The starting design was a 120-residue nanobody (VHH) that set all three CDR loops against a DUF2187 domain-containing protein from Loigolactobacillus. Every structure and binding outcome described here was predicted by computation, and none came from an experiment.

Target sequence: MSKSNAKVGMIVTVKATEDMQAPFKGRIEKVYENAALLTITDYDARDELNVKALHDKIVVSLKQLKKVS

Starting nanobody sequence: EVQLLESGGGLVQPGGSLRLSCAASGFDFFLARMSWVRQAPGKGPEWVSAISYLGDITDYADSVKGRFTISRDNSKNTLYLQMNSLRAEDTAVYYCAKAIPWIALRGGYRGQGTLVTVSS

Computed backbone of the complex, before any changes:
């Protein structure tokens, strides 16, 4: 996803990361040049403890984001 | 390639202080949540502390709360652990790790460690 297409408030799908075992959804809170801060909104049960350890916040590369629908 | 290099360990008396550093390279430091993990001789690894991507949210194991402070400097790609009021039970090799606490304990992306010895 390009920086110009990423908007605060947008819901995105993110593939598994080093900290999240399964794909998840998040809401964009802030956009940086090559990354975004997300609030995790929807995640596989396998990641429940990981989401708690992250305090629902994760920074991911814009390249890892897909627009929902 | 991911590289994590811990430093600042040494011999210190009980009640003393040390500041550990972890120099990170080979990845975008801003994209990593960071942890400190320690392993005492003959024991399994123990998670010590974690810090969020921005440095604004910190977590500590109960055994170190109030004595240790984790911080990061994203402009220098460096993670820190300020250890105060050290006790003999803090003696361990300390590792910085590129992961949340649960994954950090599995020995994924972590450095070679720096030895902290707390002894009279």

Residues are numbered sequentially along each chain, without an antibody scheme. In CDR1, F30 lay against target Y32 and V59, L31 rested on the target strand from V59 to S61, and R33 hydrogen-bonded to the backbone of target A53. In CDR2, Y53 met target L54, I58 and V59 and hydrogen-bonded to target D19, while I57 and D59 engaged target H55. In CDR3, K98 formed a salt bridge with target E18, I100 and I103 leaned on target D19, and W102 touched target Q21 and N50.

## Step 1: R33Y

With R33Y in CDR1, predicted binding improved over the starting design. Tyrosine kept the hydrogen bond to the backbone of target A53 and added packing against target L54, while binder I100 gained contact with A53. An aromatic ring probably suited this nonpolar stretch of helix better than a charged side chain did. The variant became the parent sequence.

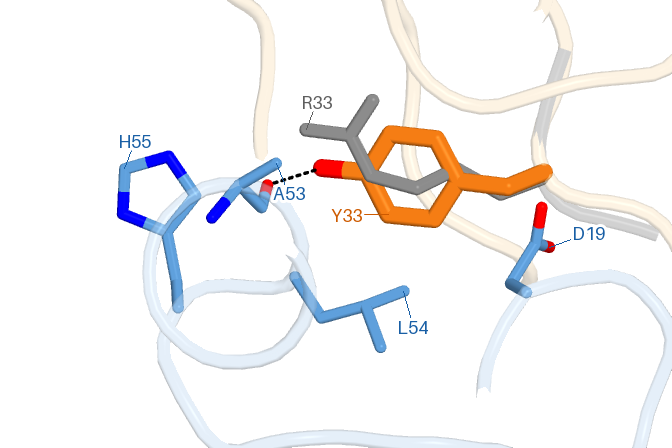
R33Y beside target D19, A53, L54 and H55, with the old side chain in gray, the new one in orange and target residues in blue. In every panel, a dashed line is a polar contact in that particular model; only those that persist from model to model count as bonds in the text.

## Step 2: F30W, I57S, D59N

The predicted consequence of F30W, I57S and D59N was greatly weakened binding. Binder F30 had fitted against target Y32, A35 and V59, and I57 and D59 had held target H55. The variant could not be placed reliably on the target. Crowding by tryptophan and a looser hold on the histidine were both plausible causes. The parent sequence was kept.

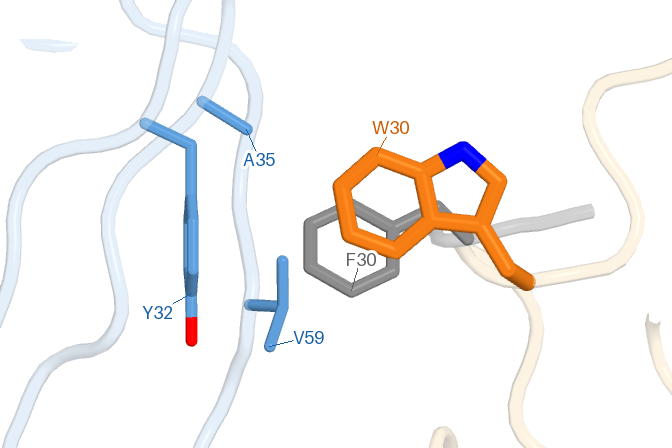
F30W with target Y32, A35 and V59.

## Step 3: Y53F, L54F, I103N

Relative to the parent sequence, Y53F, L54F and I103N made the nanobody a far poorer predicted binder, and they were dropped. Binder Y53 had covered target L54, I58 and V59, whereas binder L54 and I103 had only grazed the surface. No dependable bound arrangement emerged, so the effects of the lost hydroxyl, the added ring and the new amide could not be separated.

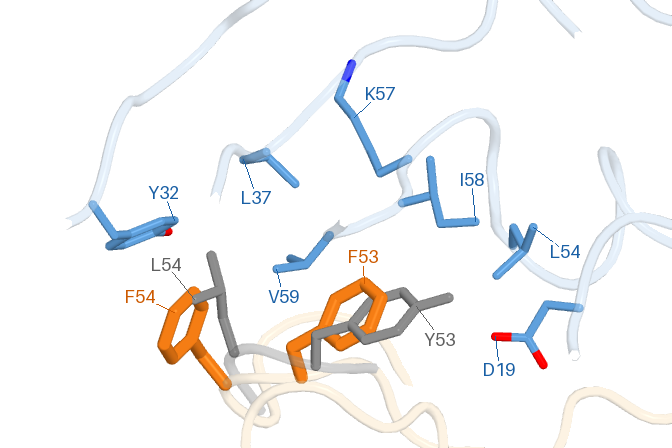
Y53F and L54F with target D19, Y32, L37, L54 and K57 to V59.

## Step 4: L54I, P101M, W102I

Modelling placed L54I, P101M and W102I below the parent sequence, which was retained. In CDR3, W102 had spread over target L49, N50 and A53 and hydrogen-bonded to N50. Isoleucine, smaller and without a side-chain donor, reached only L49. That loss may have mattered, although M101 also gave up a faint contact with target A53, and I54 one with target L37.

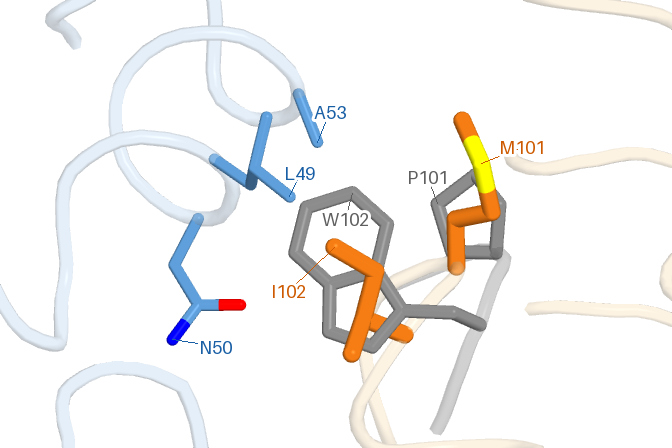
W102I and P101M near target L49, N50 and A53.

## Step 5: Y33M, Y53L, K98T

Introduced into the parent sequence, Y33M, Y53L and K98T sharply loosened predicted binding and were discarded. They removed two rings that had lain against target L54, the hydroxyl able to bond to target A53, and the charge paired with target E18. The variant had no trustworthy pose, perhaps because all three loops lost a contact residue at once.

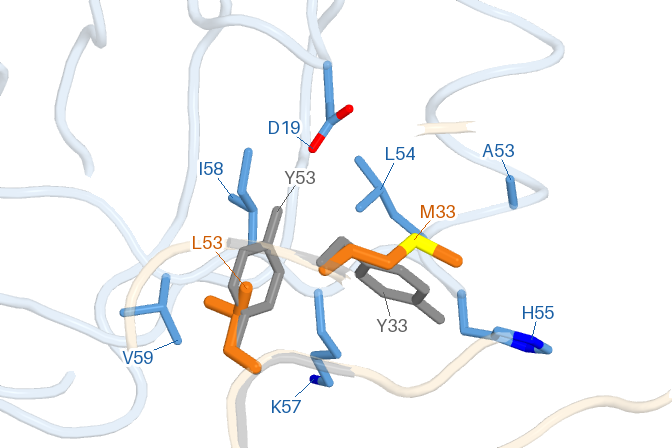
Y53L and Y33M laid onto the parent's pose, near target D19, A53 to H55 and K57 to V59.

## Step 6: A32S

With A32S in CDR1, predicted binding held about steady. Alanine had made no lasting target contact, and serine only brushed target E18. A small hydroxyl appeared to be tolerated in this setting without adding anything useful, and the parent sequence kept its alanine.

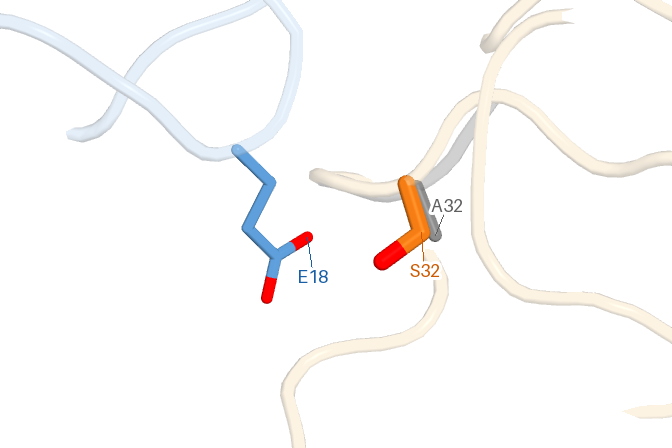
A32S beside target E18.

## Step 7: Y33V, P101S, W102H

Y33V, P101S and W102H resulted in much weaker computed binding and were not kept. Binder Y33 and W102 had together covered the target from L49 to L54, with P101 lightly touching target A53. The variant's position was uncertain. Valine cannot supply tyrosine's hydrogen bond, histidine offers less surface than tryptophan, and serine is more flexible than proline, so any of them could have contributed.

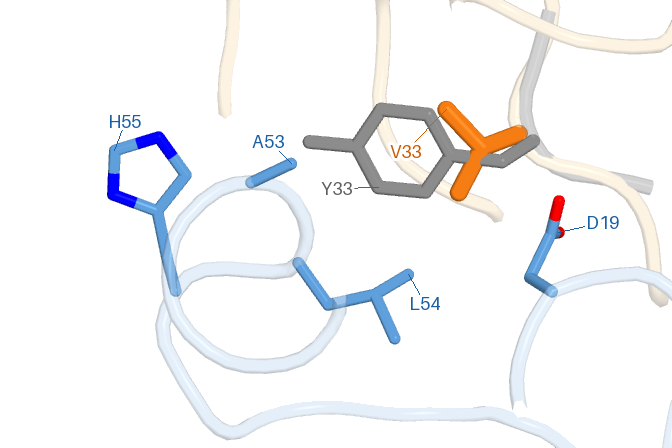
Y33V laid onto the parent's pose, with target D19, A53, L54 and H55.

## Step 8: Y53A, L54V, I100P

Compared with the parent sequence, Y53A, L54V and I100P gave a far poorer modelled binder, with no convincing pose, and were set aside. Binder I100 had packed against target D19, N50, A53 and L54 and bonded to D19 through its backbone. Proline lacks a backbone NH and may have disrupted that arrangement, while alanine at 53 removed the ring facing target I58 and V59.

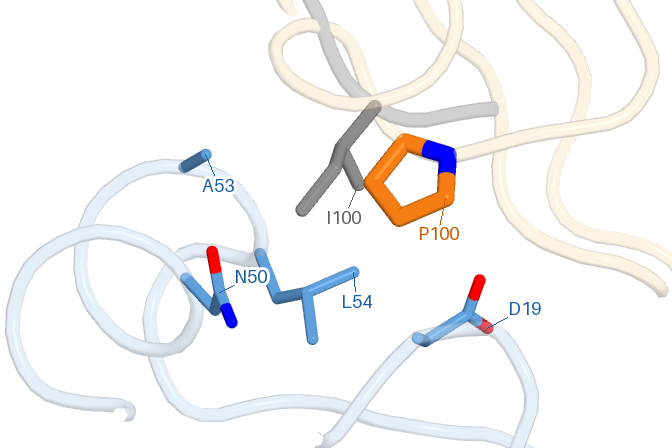
I100P among target D19, N50, A53 and L54.

## Step 9: F30M

The prediction for F30M put it below the parent sequence. Methionine still met target Y32 and V59 but no longer reached A35. Binder L54 gained packing against the same Y32 and V59 without making up the difference. A flat, rigid ring seemed to fill this patch better than a flexible chain, and F30 stayed.

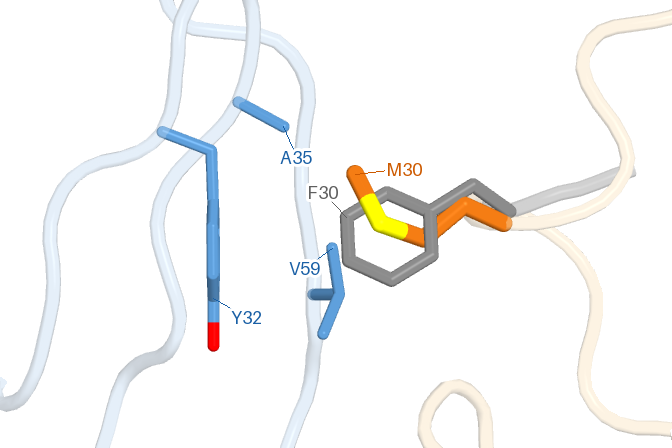
F30M against target Y32, A35 and V59.

## Step 10: Y53F, L54V, K98R

Built into the parent sequence, Y53F, L54V and K98R loosened modelled binding and were not carried forward. Binder F53 kept the packing against target L54, I58 and V59, and V54 remained peripheral. Arginine preserved the positive charge at 98 but lost the salt bridge to target E18. This suggested that the pairing depended on geometry as well as charge, though K98R was not tested alone.

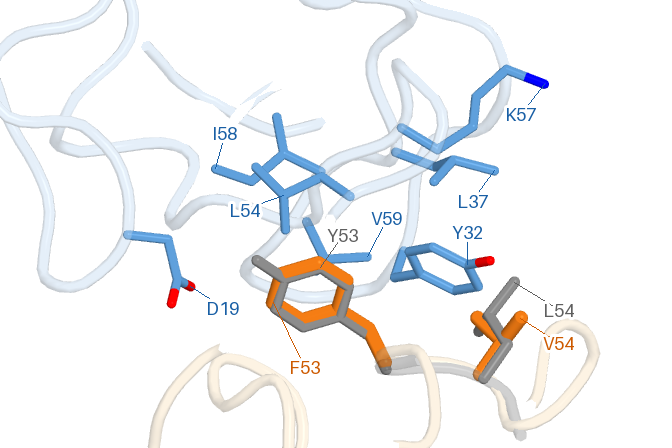
Y53F and L54V with target D19, Y32, L37, L54 and K57 to V59.

## Step 11: I57T, K98G, Y109F

With I57T, K98G and Y109F, predicted binding deteriorated severely, and the parent sequence stood. Binder I57 had rested on target H55, while K98 and Y109 had both met target E18. No reliable complex was obtained. Losing the lysine's charge was one possible cause, alongside reduced nonpolar cover for the histidine and the missing hydroxyl at 109.

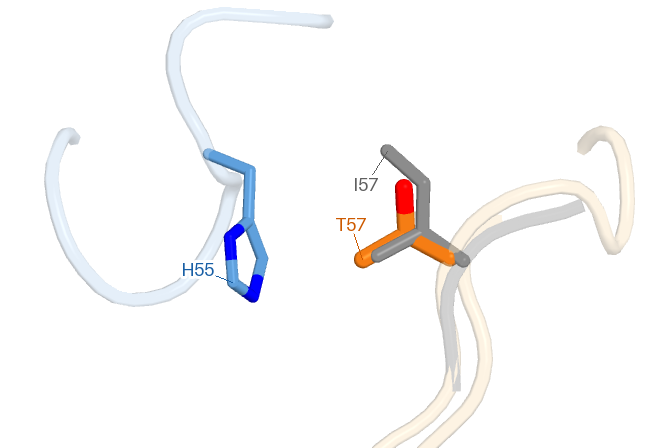
I57T laid onto the parent's pose, beside target H55.

## Step 12: L54V, I57F, I100Y

The computed consequence of L54V, I57F and I100Y was greatly weakened binding, and all three were dropped. Aromatic rings replaced the isoleucine next to target H55 and the one between target D19 and the helix. They may have been too bulky for those spaces, but the variant's placement was too uncertain to show it.

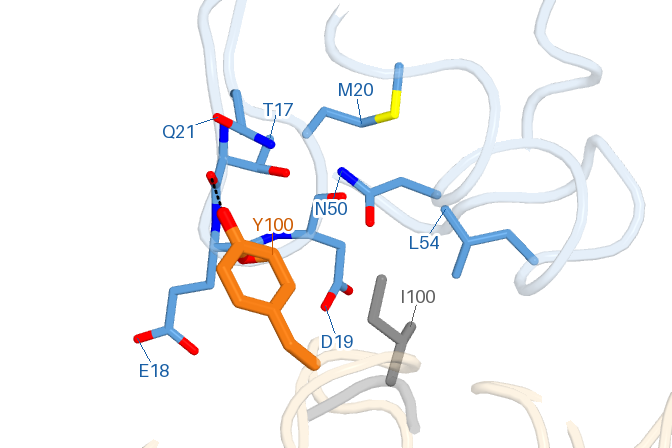
I100Y with target T17 to Q21, N50 and L54.

## Step 13: F30L, I100N, W102R

Relative to the parent sequence, F30L, I100N and W102R made the nanobody a better predicted binder. Binder L30 kept target Y32 and V59 but lost A35, and N100 hydrogen-bonded to target D19 without isoleucine's packing. R102 reproduced tryptophan's contacts with target L49, N50 and A53, including the bond to N50, and binder L54 settled against target L37.

Arginine's long stem and hydrogen-bonding tip plausibly suited this partly polar surface, but the contacts did not clearly explain the gain. All three replacements entered the new parent sequence.

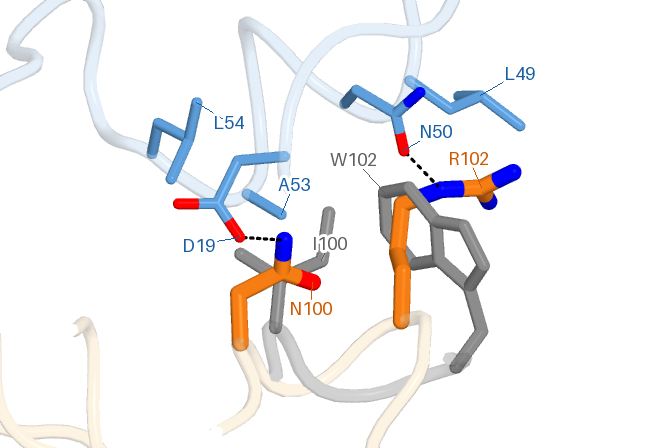
W102R and I100N near target D19, L49, N50, A53 and L54.

## Step 14: L30F, A32S, N100I

Modelling ranked L30F, A32S and N100I far below the new parent sequence, which was kept. Binder F30 and I100 recovered their earlier contacts, S32 made no lasting one, and R102 lost its packing against target N50 and A53. The contacts hardly accounted for so large a drop. Since A32S had been neutral in step 6, the effects of these replacements may have depended on the surrounding sequence.

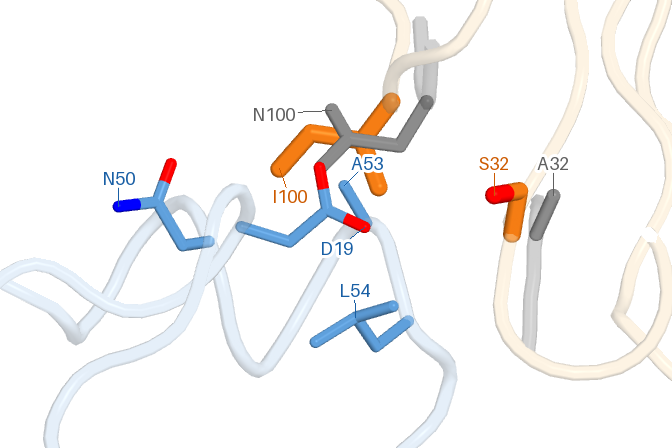
N100I and A32S with target D19, N50, A53 and L54.

## Step 15: L30F, A99G, N100I

Introduced into the parent sequence, L30F, A99G and N100I tightened predicted binding, and this variant became the parent. Binder F30 regained target A35, and I100 regained its backbone bond to target D19 and its packing against D19, N50, A53 and L54. Position 99 shifted from grazing target E18 to grazing D19. Binder R102 again lost packing against target N50 and A53, and binder L54 eased away from target L37.

This variant differed from that of step 14 only in having A32 and G99 in place of S32 and A99. Glycine may have let CDR3 seat I100 with less strain, but the comparison could not separate a benefit of glycine from a cost of serine.

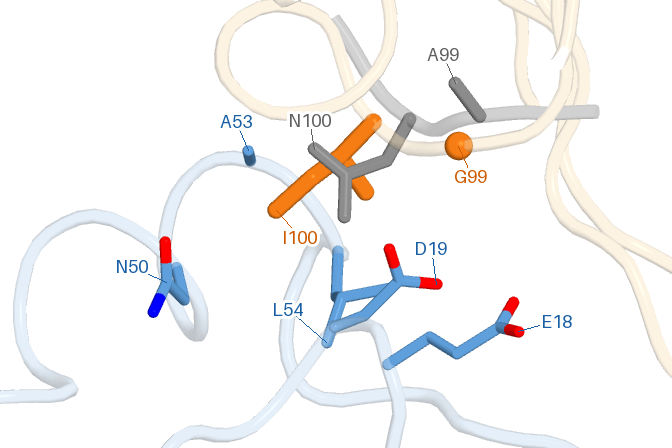
N100I and A99G with target E18, D19, N50, A53 and L54.

## Step 16: L54R

With L54R in CDR2, predicted binding deteriorated versus the parent sequence. Leucine had only skimmed target Y32 and L37, whereas arginine hydrogen-bonded to Y32 and packed against L37. The added contacts did not explain the decline, although partly burying a charge beside nonpolar residues may have cost more than they returned. Leucine was retained.

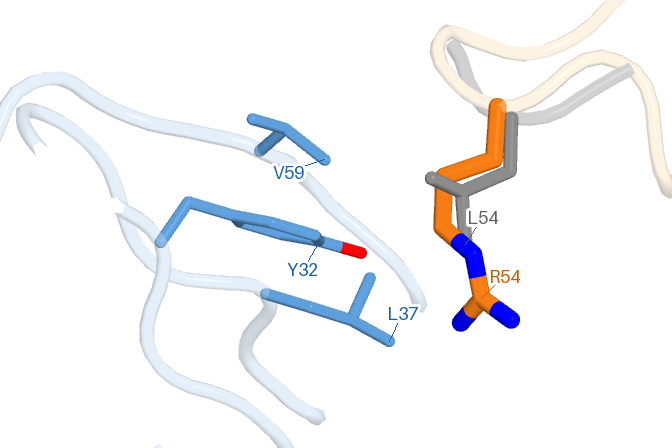
L54R near target Y32, L37 and V59.

## Step 17: D59Y

D59Y in CDR2 led to much weaker modelled binding. Aspartate had hydrogen-bonded to target H55. Tyrosine did so too, while also packing against it and bonding to the backbone of target A53. Despite those additions, a compact carboxylate was apparently the better partner for the histidine, perhaps because of its charge, and D59 stayed.

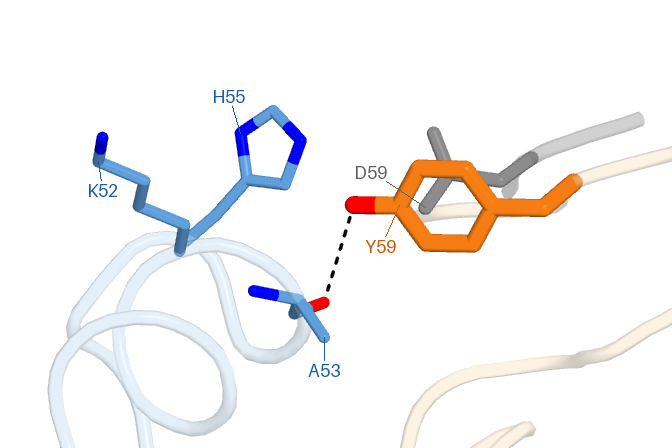
D59Y beside target K52, A53 and H55.

## Step 18: Y33D, I57P, Y109H

Against the parent sequence, Y33D, I57P and Y109H produced a far poorer predicted binder and were discarded. Binder Y33 had engaged target A53 and L54, I57 had covered target H55, and Y109 had just reached target E18. The variant had no credible pose. A charge facing the nonpolar helix surface and a proline distorting CDR2 were both reasonable suspects.

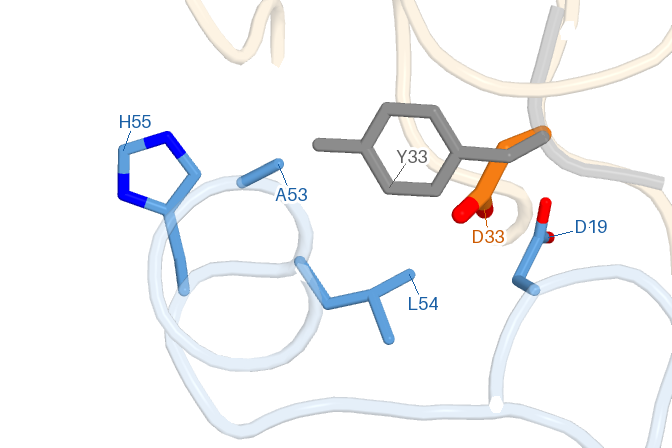
Y33D laid onto the parent's pose, with target D19, A53, L54 and H55.

## Step 19: Y53P

The prediction for Y53P fell far below the parent sequence, which remained unchanged. Tyrosine had spanned target L54, I58 and V59, but proline reached only V59, and binder F30 lost target A35. New packing of binder L54 against target L37 and of binder Y109 against target E18 did not compensate. Proline probably left the hydrophobic patch underfilled and may also have reshaped CDR2.

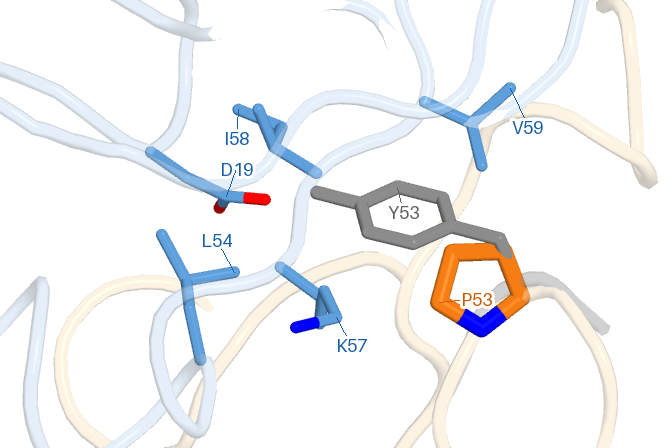
Y53P with target D19, L54, K57, I58 and V59.

## The final design

The best design overall came from step 15. It differed from the start by R33Y, A99G and W102R, ranked far above it in predicted binding, and had a confidently modelled interface.

Final nanobody sequence: EVQLLESGGGLVQPGGSLRLSCAASGFDFFLAYMSWVRQAPGKGPEWVSAISYLGDITDYADSVKGRFTISRDNSKNTLYLQMNSLRAEDTAVYYCAKGIPRIALRGGYRGQGTLVTVSS

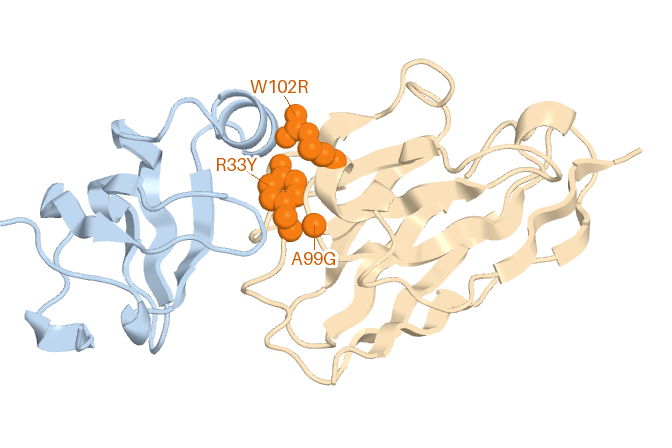
The whole final complex, with the target in pale blue, the binder in pale orange and the side chains that differ from the start as orange spheres.

## What the predictions favored

The predictions favored aromatic side chains over the target's nonpolar surface. Binder F30 covered target Y32, A35 and V59, Y53 spanned target L54, I58 and V59, and Y33 combined packing against target L54 with a bond to the A53 backbone. Binder L31 extended this cover along target V59 and V60 but was never varied.

Around that core, they favored specific partners: K98 for target E18, and nonpolar I57 with small, acidic D59 for target H55. The best CDR3 combined G99, an I100 that bridged target D19 and the helix, and an R102 that bonded to target N50. Support for I57 and these CDR3 residues came only from combined replacements, and L30 with N100 also served in one improved design.

Single replacements argued against methionine at binder position 30, proline at 53, arginine at 54 and tyrosine at 59. The last two added contacts yet lowered predicted binding, so extra contacts alone were a poor guide. Every combination that removed Y33, Y53, I57 or K98 also fared worse, and the predictions favored keeping all four.